# Fitting a minibinder to acireductone dioxygenase 2

The surface this binder covers lies mostly near the C-terminus of acireductone dioxygenase 2 from Coprinopsis cinerea. It runs from a helical stretch of mixed charged and nonpolar residues, through an alanine-rich loop, into a tryptophan-rich helix.

Target sequence: MRAWYFDELPGHQKLPHMGEPVPNQKVYDLGVKHWKIPLDGHEETINQIAKERDYPNRDIINISKEGLGELYDEKMVYFFQEHMHEDEEIRYILDGTGYYDIRETPTDKWIRFQIEAEDLVIIPVGIYHRFTLDEGDYIKSIRLFRADPKWVYMYRSKEMDVNPYRLEYLKQTKEKLGLPVAPAAVGWGAWLWSWITWSKL

Starting binder, with 91 residues and four helices: MREFSPEEAREIVERFYEFARRDLREYLGDELYAVLAAQFPPDLSPEDRAEIARAIDEALNDDDDDDDDDDRFLRALIAVYEVLRRIRRRR

Predicted structure:
């Protein structure tokens, strides 16, 4: 998988916007999961992953002018809006290519990575991200869903910055990165101890 | 499932909100805390308080041995958020 910092220069979203290279481990440390699964026999492998992770539902989406027809222009804008979900986003790429952009904790810089056929990617709960086609202008993927999915677009805002799922993502990610999670004075542990003491009475 | 009297549920919810207000406000700062607090209204029916109190209790007493104290608090915050969202959808 190829990743780089989004260069922030003017230009269409489908252009590479290639800044400095980013090692794949950085993308994984931000909570993204990735596997290469060969197209040949992929259904059996995807079925096993879906069973193990409790994702009983799926569909196939063709993101292209042909696949989306009159909705194409609207969807290009829609997919590229910065958002998060309260559920994992799981995609297996059948054909074509595209870009995911994810926000790097703690710098808030955009990291762009390319997805292509045979990629299975999981975007974690609470990470701000967006999607675009690249200049190939086509991607086809399997989308996996839980029985009761909660992946409606939650656009970035001050409200989402303090969304409890977002706060959990930040805590877990900062710990993984060896970063300060909260000031020592916040006392979340002290709150828990006070609660435990109260519940004994 | 643990049951709480209306008075116990009120106290549970009030203590949770009081501690969240005290500690989260220091962490987030006044502006972001006000945004979060607006999603956790204080005026709840006794039935809604009981539902929230059960959610808090279940989140704090989860048998996951690997959670630290901050994980337990965040799980409780998520549980309250989910109950409040369901309550708003019913209204």
């Amino acid at each position: 998988m190829r990743a780089w910092y989004f260069d922030e220069l003017p230009g269409h979203q489908k252009l590479p916007h290639m800044g400095e290279p980013v090692p794949n481990q950085k993308v994984y440390d931000l909570g993204v999961k990735h596997w290469k699964i060969p197209l040949d026999g992929h259904e059996e492998t995807i079925n096993q992953i879906a069973k193990e992770r409790d994702y009983p539902n799926r569909d196939i989406i063709n993101i292209s002018k042909e696949g989306l027809g009159e909705l194409y222009d609207e969807k290009m804008v829609y997919f590229f809006q910065e958002h998060m979900h309260e559920d994992e986003e799981i995609r297996y790429i059948l054909d074509g290519t595209g870009y995911y952009d994810i926000r790097e904790t703690p710098t808030d810089k955009w990291i762009r990575f390319q997805i292509e056929a045979e990629d299975l990617v999981i975007i974690p709960v609470g990470i701000y991200h967006r999607f675009t086609l690249d200049e190939g202008d086509y991607i086809k993927s399997i989308r996996l869903f839980r029985a009761d999915p909660k992946w409606v677009y939650m656009y970035r805002s001050k409200e989402m910055d303090v969304n409890p799922y977002r706060l959990e993502y930040l805590k877990q990610t900062k710990e993984k990165l060896g970063l300060p999670v909260a000031p020592a004075a916040v006392g979340w542990g002290a709150w828990l101890w006070s609660w435990i003491t109260w519940s004994k009475l | 499932m643990r049951e709480f009297s209306p008075e116990e549920a009120r106290e549970i919810v009030e203590r949770f909100y009081e501690f969240a207000r005290r500690d989260l406000r220091e962490y987030l700062g006044d502006e972001l805390y006000a945004v979060l607090a607006a999603q956790f209204p204080p005026d709840l029916s006794p039935e809604d308080r009981a539902e929230i109190a059960r959610a808090i209790d279940e989140a704090l007493n989860d048998d996951d041995d690997d959670d630290d104290d901050d994980d337990r608090f965040l799980r409780a915050l998520i549980a309250v958020y989910e109950v409040l969202r369901r309550i708003r959808r019913r209204r």

Nothing here is measured: the structures are computer predictions, and each effect reflects how the modelled interface is rated.

Each variant is made from the baseline, the best design so far, and compared with it. All swaps are in the binder, while E86 and residues numbered 150 or higher belong to the target.

## The tryptophan-rich helix and its neighbors

Problem. I12 rests against target W195 and W198, L32 touches V162, and D57 has no stable partner. What do I12L, L32K and D57Q do together?

Solution. They are predicted to strengthen binding slightly, and this variant becomes the baseline. The pose shifts: L12 meets W191, L192 and W195, K32 stays on V162, and Q57 reaches I196. The binder may sit better on the tryptophan-rich helix, though no single swap can be credited.

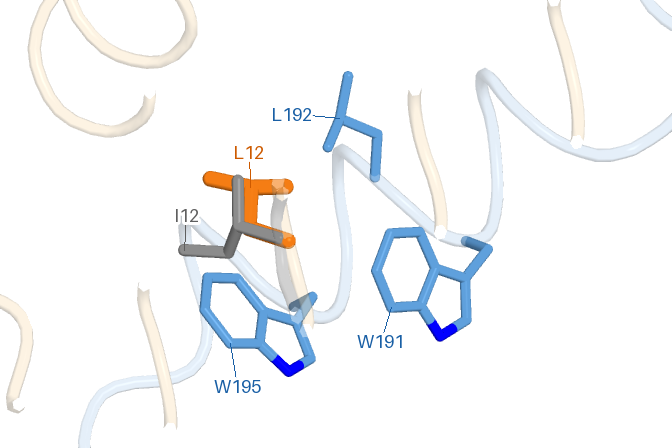
I12L near target W191, L192 and W195, with the old binder laid onto the new pose (old side chain gray, new orange, target residues blue). Only one of the repeated predictions is pictured each time, with dashes for its possible hydrogen bonds; the description keeps to bonds found in a majority of the models.

Problem. R15 lies against W191, and Q39 grazes E159 and V162. E82, close to the like-charged E86, forms a salt bridge with K150 and a hydrogen bond with Y165. How does a variant with R15E, Q39F and E82K fare?

Solution. Predicted binding weakens greatly, and the binder cannot be placed reliably. Putting a positive charge near K150 is one plausible cause.

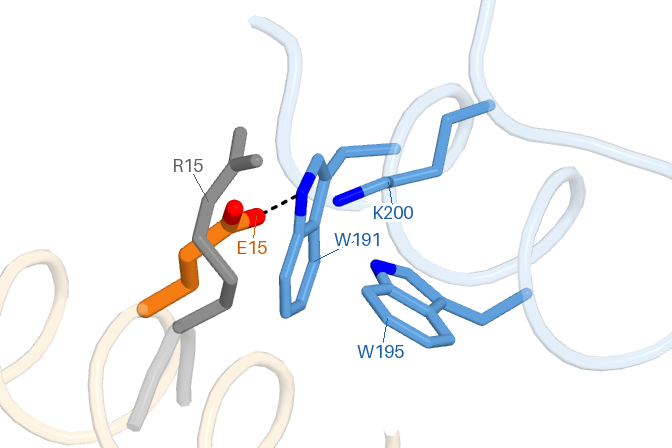
R15E with target W191, W195 and K200.

Problem. F19 contacts W188 and W191, R22 brushes V186, and Y27 touches A182. What follows from F19Y, R22P and Y27W?

Solution. The set is predicted to be neutral and is not kept. Y19 retains W188 and hydrogen-bonds to the V186 backbone, P22 has no lasting contact, and W27 adds L167. Keeping aromatic rings at 19 and 27 probably preserves the fit.

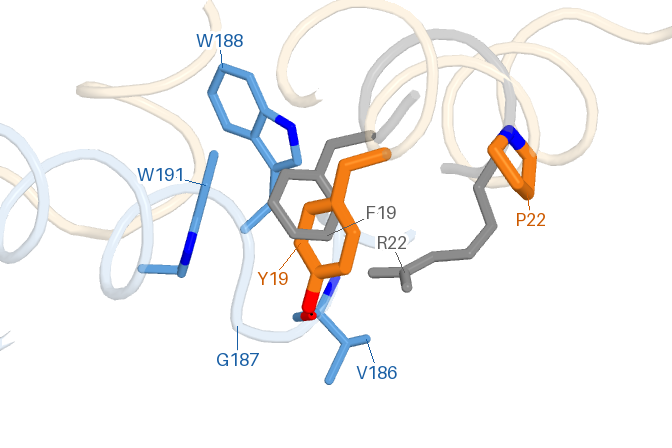
F19Y and R22P beside target V186, G187, W188 and W191.

## Around target Y165 and K171

Problem. E82 pairs with K150 and hydrogen-bonds to Y165, but sits near the acidic E86. What is the effect of E82L alone?

Solution. It is predicted to be deleterious. L82 still touches Y165, but the salt bridge and hydrogen bond are gone. These apparently outweigh any repulsion from E86.

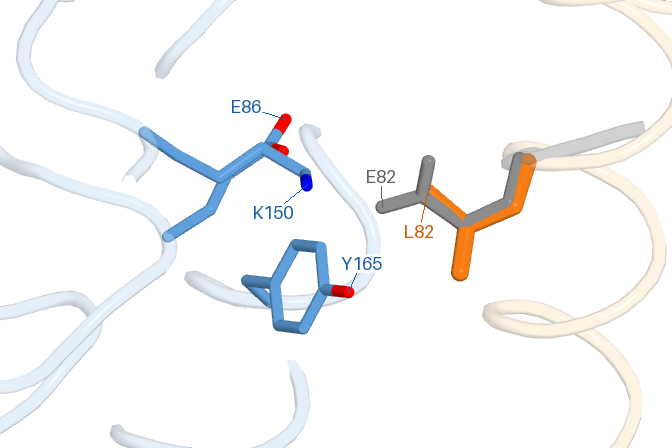
E82L among target E86, K150 and Y165.

Problem. D68 pairs with K171, R85 pairs with E86, and I78 nestles against P164, Y165 and E168. What happens with D68Y, I78W and R85S?

Solution. A large loss of binding is predicted, with no trustworthy pose. Tryptophan may be too bulky at 78, and the other swaps remove charges used in salt bridges, but these effects cannot be separated.

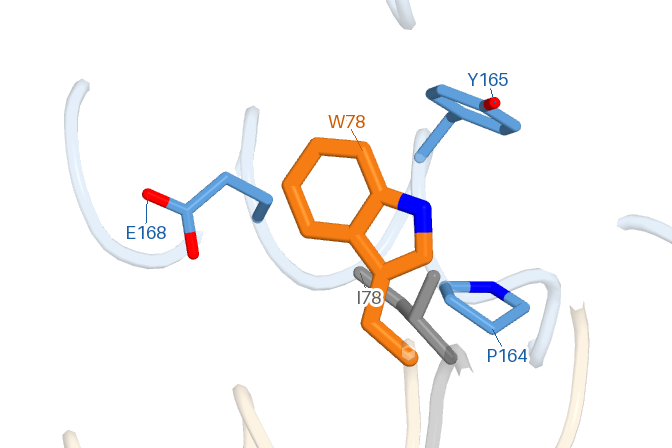
I78W against target P164, Y165 and E168.

Problem. D23 touches A185 and hydrogen-bonds to the V186 backbone, D70 touches A184, and E82 engages K150 and Y165. How do D23M, D70Y and E82F perform?

Solution. They are predicted to be strongly deleterious, leaving the binder's placement uncertain. As with leucine, losing the polar bonds at 82 probably contributes, and larger side chains may also crowd the target's loop.

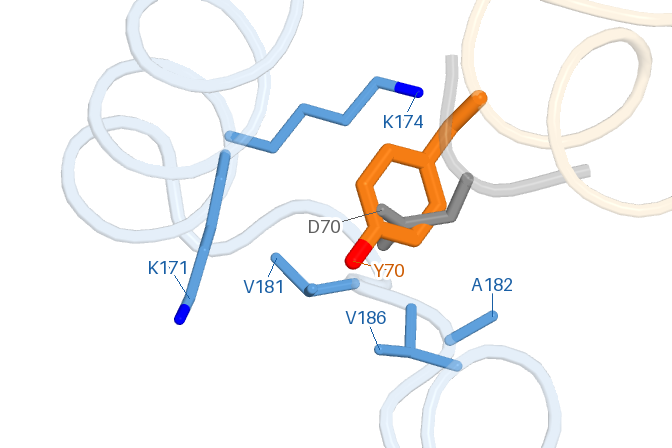
D70Y near target K171, K174, V181, A182 and V186, with the old binder laid onto the new pose.

## Target W195 and the V162 patch

Problem. L12 contacts W191, L192 and W195, K32 lies on V162, and D63 has no regular target contact. What comes of L12F, K32Q and D63L?

Solution. This variant is predicted to strengthen binding and becomes the baseline. F12 touches W191 and W195, Q32 keeps V162, and L63 still lacks a partner. Elsewhere, binder R2 gains W198 and a backbone hydrogen bond with S199. The contacts do not reveal which swap helps.

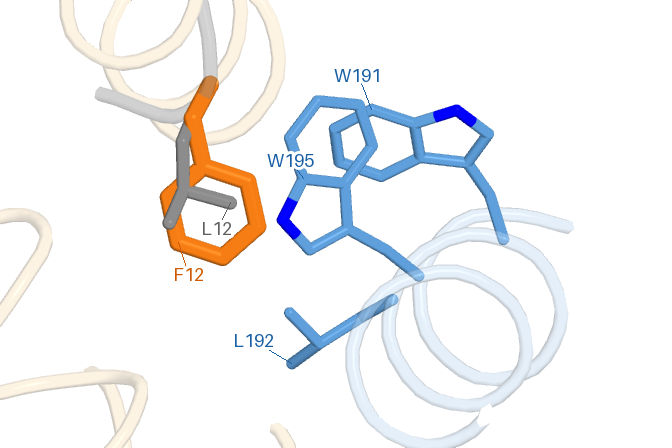
L12F with target W191, L192 and W195.

Problem. Q39 only skims E159 and V162. Does Q39Y change the picture?

Solution. Predicted binding is about the same, so the baseline stands. Y39 hydrogen-bonds to the E159 backbone, while binder E31 loses its salt bridge with K158. Gains and losses may cancel.

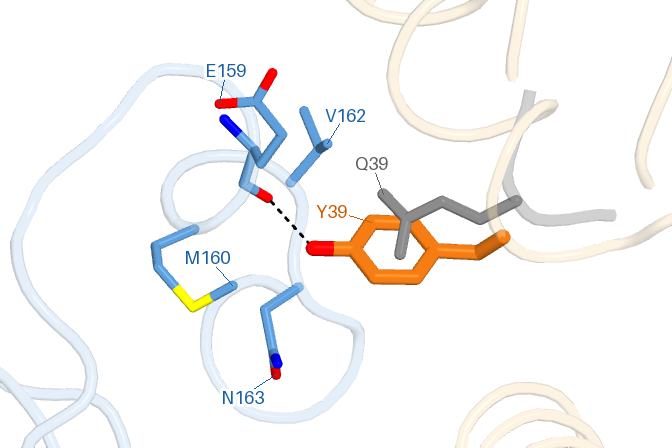
Q39Y beside target E159, M160, V162 and N163.

Problem. Q32 leans on the nonpolar V162. What does Q32F do?

Solution. It is predicted to weaken binding sharply. F32 contacts K158, V162 and W188, and the binder adopts a different pose. Leucine, lysine and glutamine are all accommodated here, suggesting room for a flexible chain but not a rigid ring.

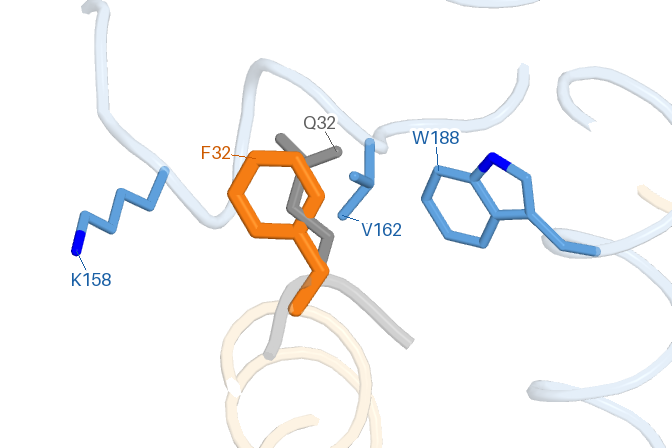
Q32F with target K158, V162 and W188, the old binder overlaid on the new pose.

Problem. R15 touches W191, Q39 lightly meets E159 and V162, and R54 has no stable partner. What results from R15E, Q39F and R54E?

Solution. The combination is predicted to be deleterious. E15 keeps W191 and hydrogen-bonds to W195, F39 covers E159, V162 and P164, and E54 remains unengaged. Binder R2 and R22 lose their hydrogen bonds to S199 and V186, respectively, which may outweigh the gains.

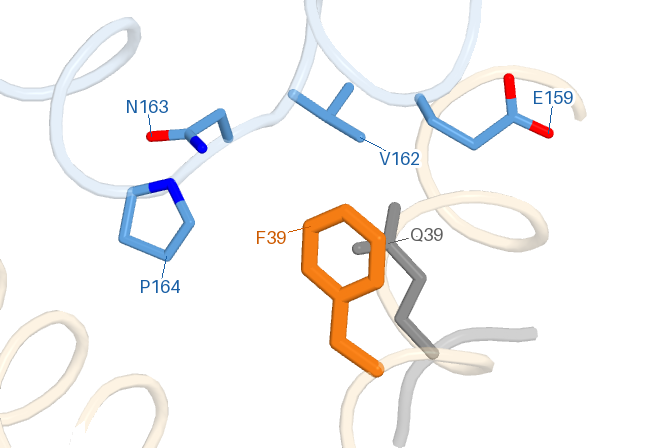
Q39F near target E159, V162, N163 and P164.

## Binder helix 4 and the flanking contacts

Problem. L77 sits against target P164. How does L77R fare?

Solution. Binding is predicted to become much weaker. R77 only grazes P164 and L167, and binder D68 loses its salt bridge with K171. A long, charged side chain seems a poor substitute for leucine on this nonpolar spot.

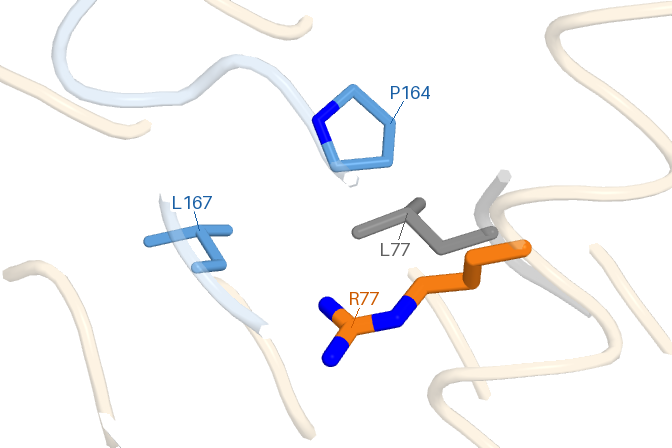
L77R beside target P164 and L167.

Problem. R85 forms a salt bridge with E86 but lies near the positive K150. What is the effect of R85W?

Solution. The swap is predicted to be neutral and is not carried forward. W85 rests against K150. This packing, with relief of charge repulsion, may compensate for the lost salt bridge.

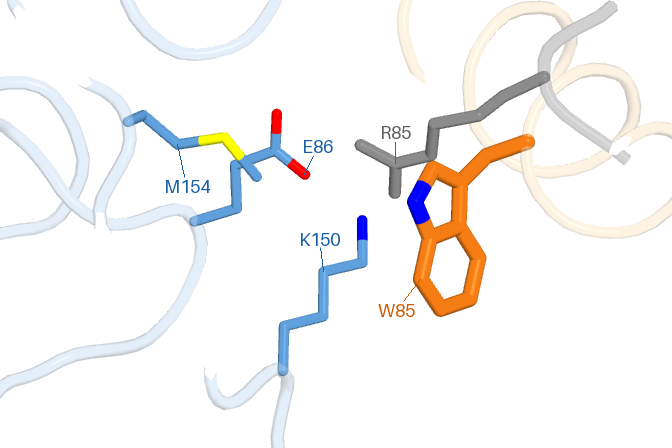
R85W with target E86, K150 and M154.

Problem. R2 touches W198 and bonds to S199 through the backbone, V35 contacts E159 and V162, and D64 has no consistent partner. What do R2F, V35Y and D64Y bring?

Solution. They are predicted to weaken binding. F2 lies along W195, W198 and S199, Y35 trades V162 for K158, and Y64 finds no partner. Losing that V162 contact, and a salt bridge from binder R75 to E168, may be responsible.

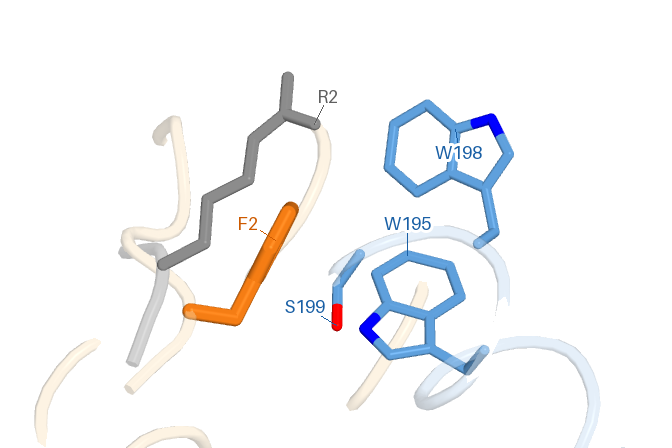
R2F near target W195, W198 and S199.

Problem. D65 brushes W193, L74 lies against L167 and K171, and R85 pairs with E86. How do D65F, L74H and R85K compare with the baseline?

Solution. The predicted effect is deleterious. F65 settles on W193, H74 contacts L167, E168 and K171, and K85 keeps the salt bridge. Polar histidine may suit L167 less well, and binder R75 again loses E168, but no swap is isolated.

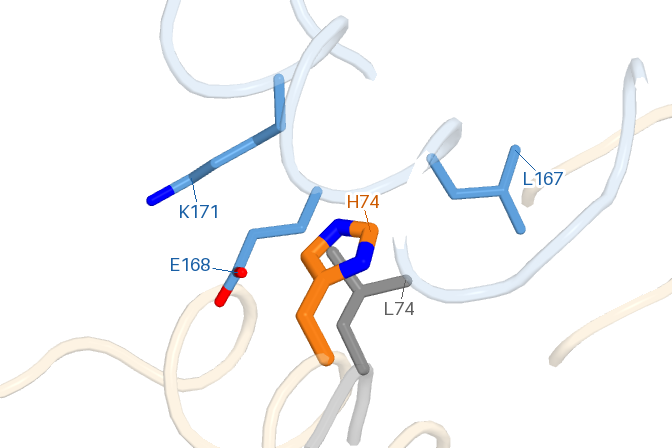
L74H among target L167, E168 and K171.

Problem. D71 makes a salt bridge with K171. What happens with D71Y?

Solution. Little change in binding is predicted, and D71 stays. Y71 lies against K171, Q172 and E175 and hydrogen-bonds to E175, plausibly an even exchange for the charge pair.

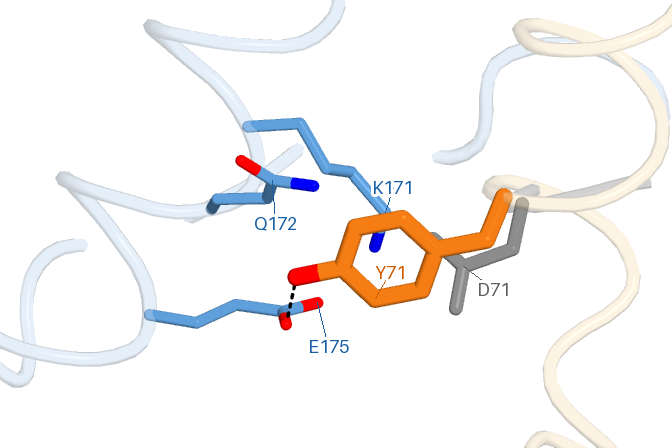
D71Y with target K171, Q172 and E175.

## Binder helix 1 and the target tryptophans

Problem. R2 engages W198 and S199, F19 covers G187 and W188, and R85 pairs with E86. What follows from R2Q, F19S and R85E?

Solution. This variant is predicted to be highly deleterious. Q2 and E85 have no lasting contacts, while S19 touches and hydrogen-bonds to W188. Serine probably cannot replace a ring's packing. Although position 85 tolerates tryptophan, glutamate there may be repelled by E86.

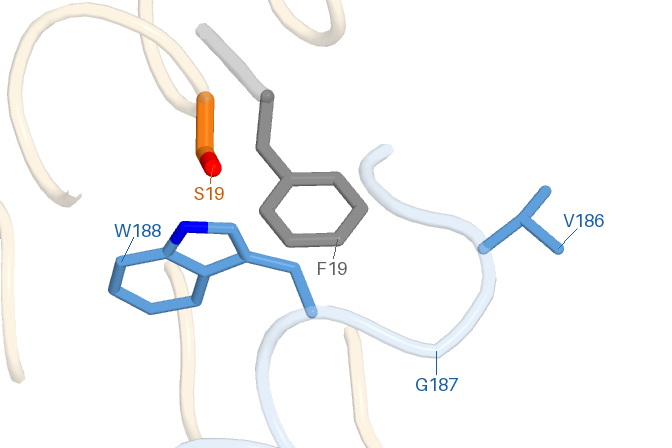
F19S beside target V186, G187 and W188.

Problem. R15 rests on W191, L36 touches V162, and R75 pairs with E168. What do R15E, L36Y and R75K do?

Solution. They are predicted to weaken binding greatly. E15 hydrogen-bonds to W191 and W195 and pairs with K200, Y36 stays on V162, and K75 hardly reaches E168. Binder F19 also loses W188. Crowding at V162 or the lost contacts may be to blame. R15E recurs in weaker variants, but never alone, so its own effect is unknown.

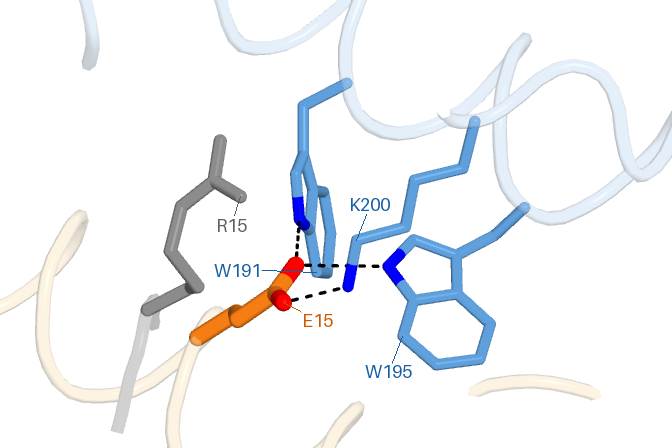
R15E near target W191, W195 and K200.

Problem. F12 lies against W191 and W195. What is the effect of F12L?

Solution. It is predicted to be beneficial, giving a new baseline. L12 touches the same tryptophans, so the contacts do not explain the gain, though leucine may fit them more easily. This suggests that the earlier benefit of L12F, K32Q and D63L comes from one or both of the latter swaps.

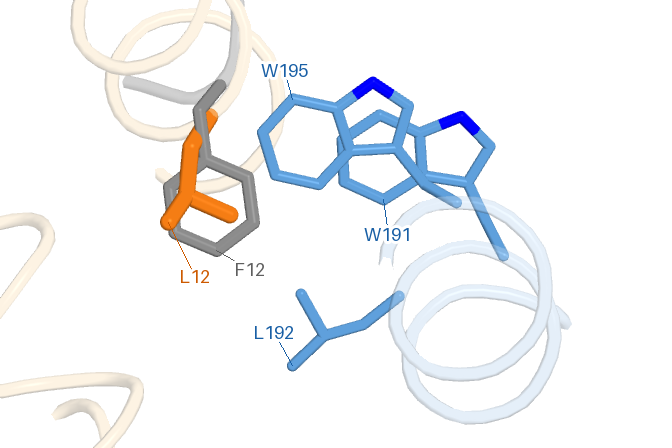
F12L with target W191, L192 and W195.

## The whole interface

That variant is the best overall. It differs from the start by I12L, L32Q, D57Q and D63L, and has a confidently modelled interface and much stronger predicted binding.

Final binder: MREFSPEEARELVERFYEFARRDLREYLGDEQYAVLAAQFPPDLSPEDRAEIARAIQEALNDLDDDDDDDDRFLRALIAVYEVLRRIRRRR

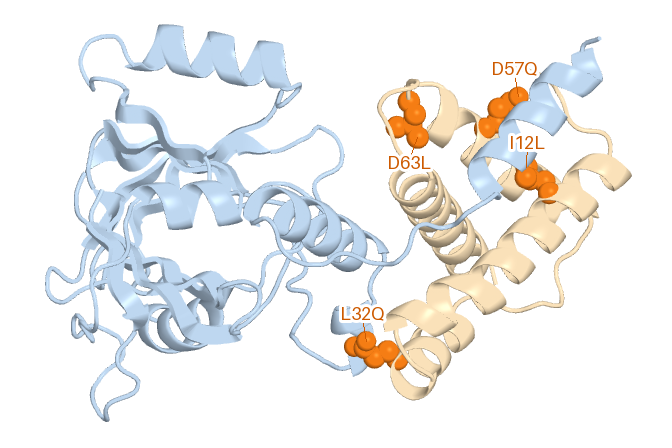
The final complex, with the target pale blue, the binder pale orange and side chains that differ from the start as orange spheres.

Along the target's tryptophan-rich helix, the predictions favor nonpolar cover. Leucine is preferred to phenylalanine at binder position 12, against W191 and W195, while binder F16, F19, L60 and F73 surround W188. At target V162, they favor moderate side chains such as Q32, V35 and L36.

On binder helix 4, the favored pattern is a nonpolar center with charged edges. L77, I78 and Y81 cover P164, E82 bonds to K150 and Y165, R75 pairs with E168, and D68 and D71 face K171. Single swaps support leucine at 77 and glutamate at 82 most directly, whereas 39, 71 and 85 each accept an aromatic residue without predicted gain.

The predictions argue against a ring at 32, arginine at 77 and removing the acid at 82. Less certainly, because those swaps come in groups, they also disfavor shrinking F19 or adding bulk at 35, 36 or 78.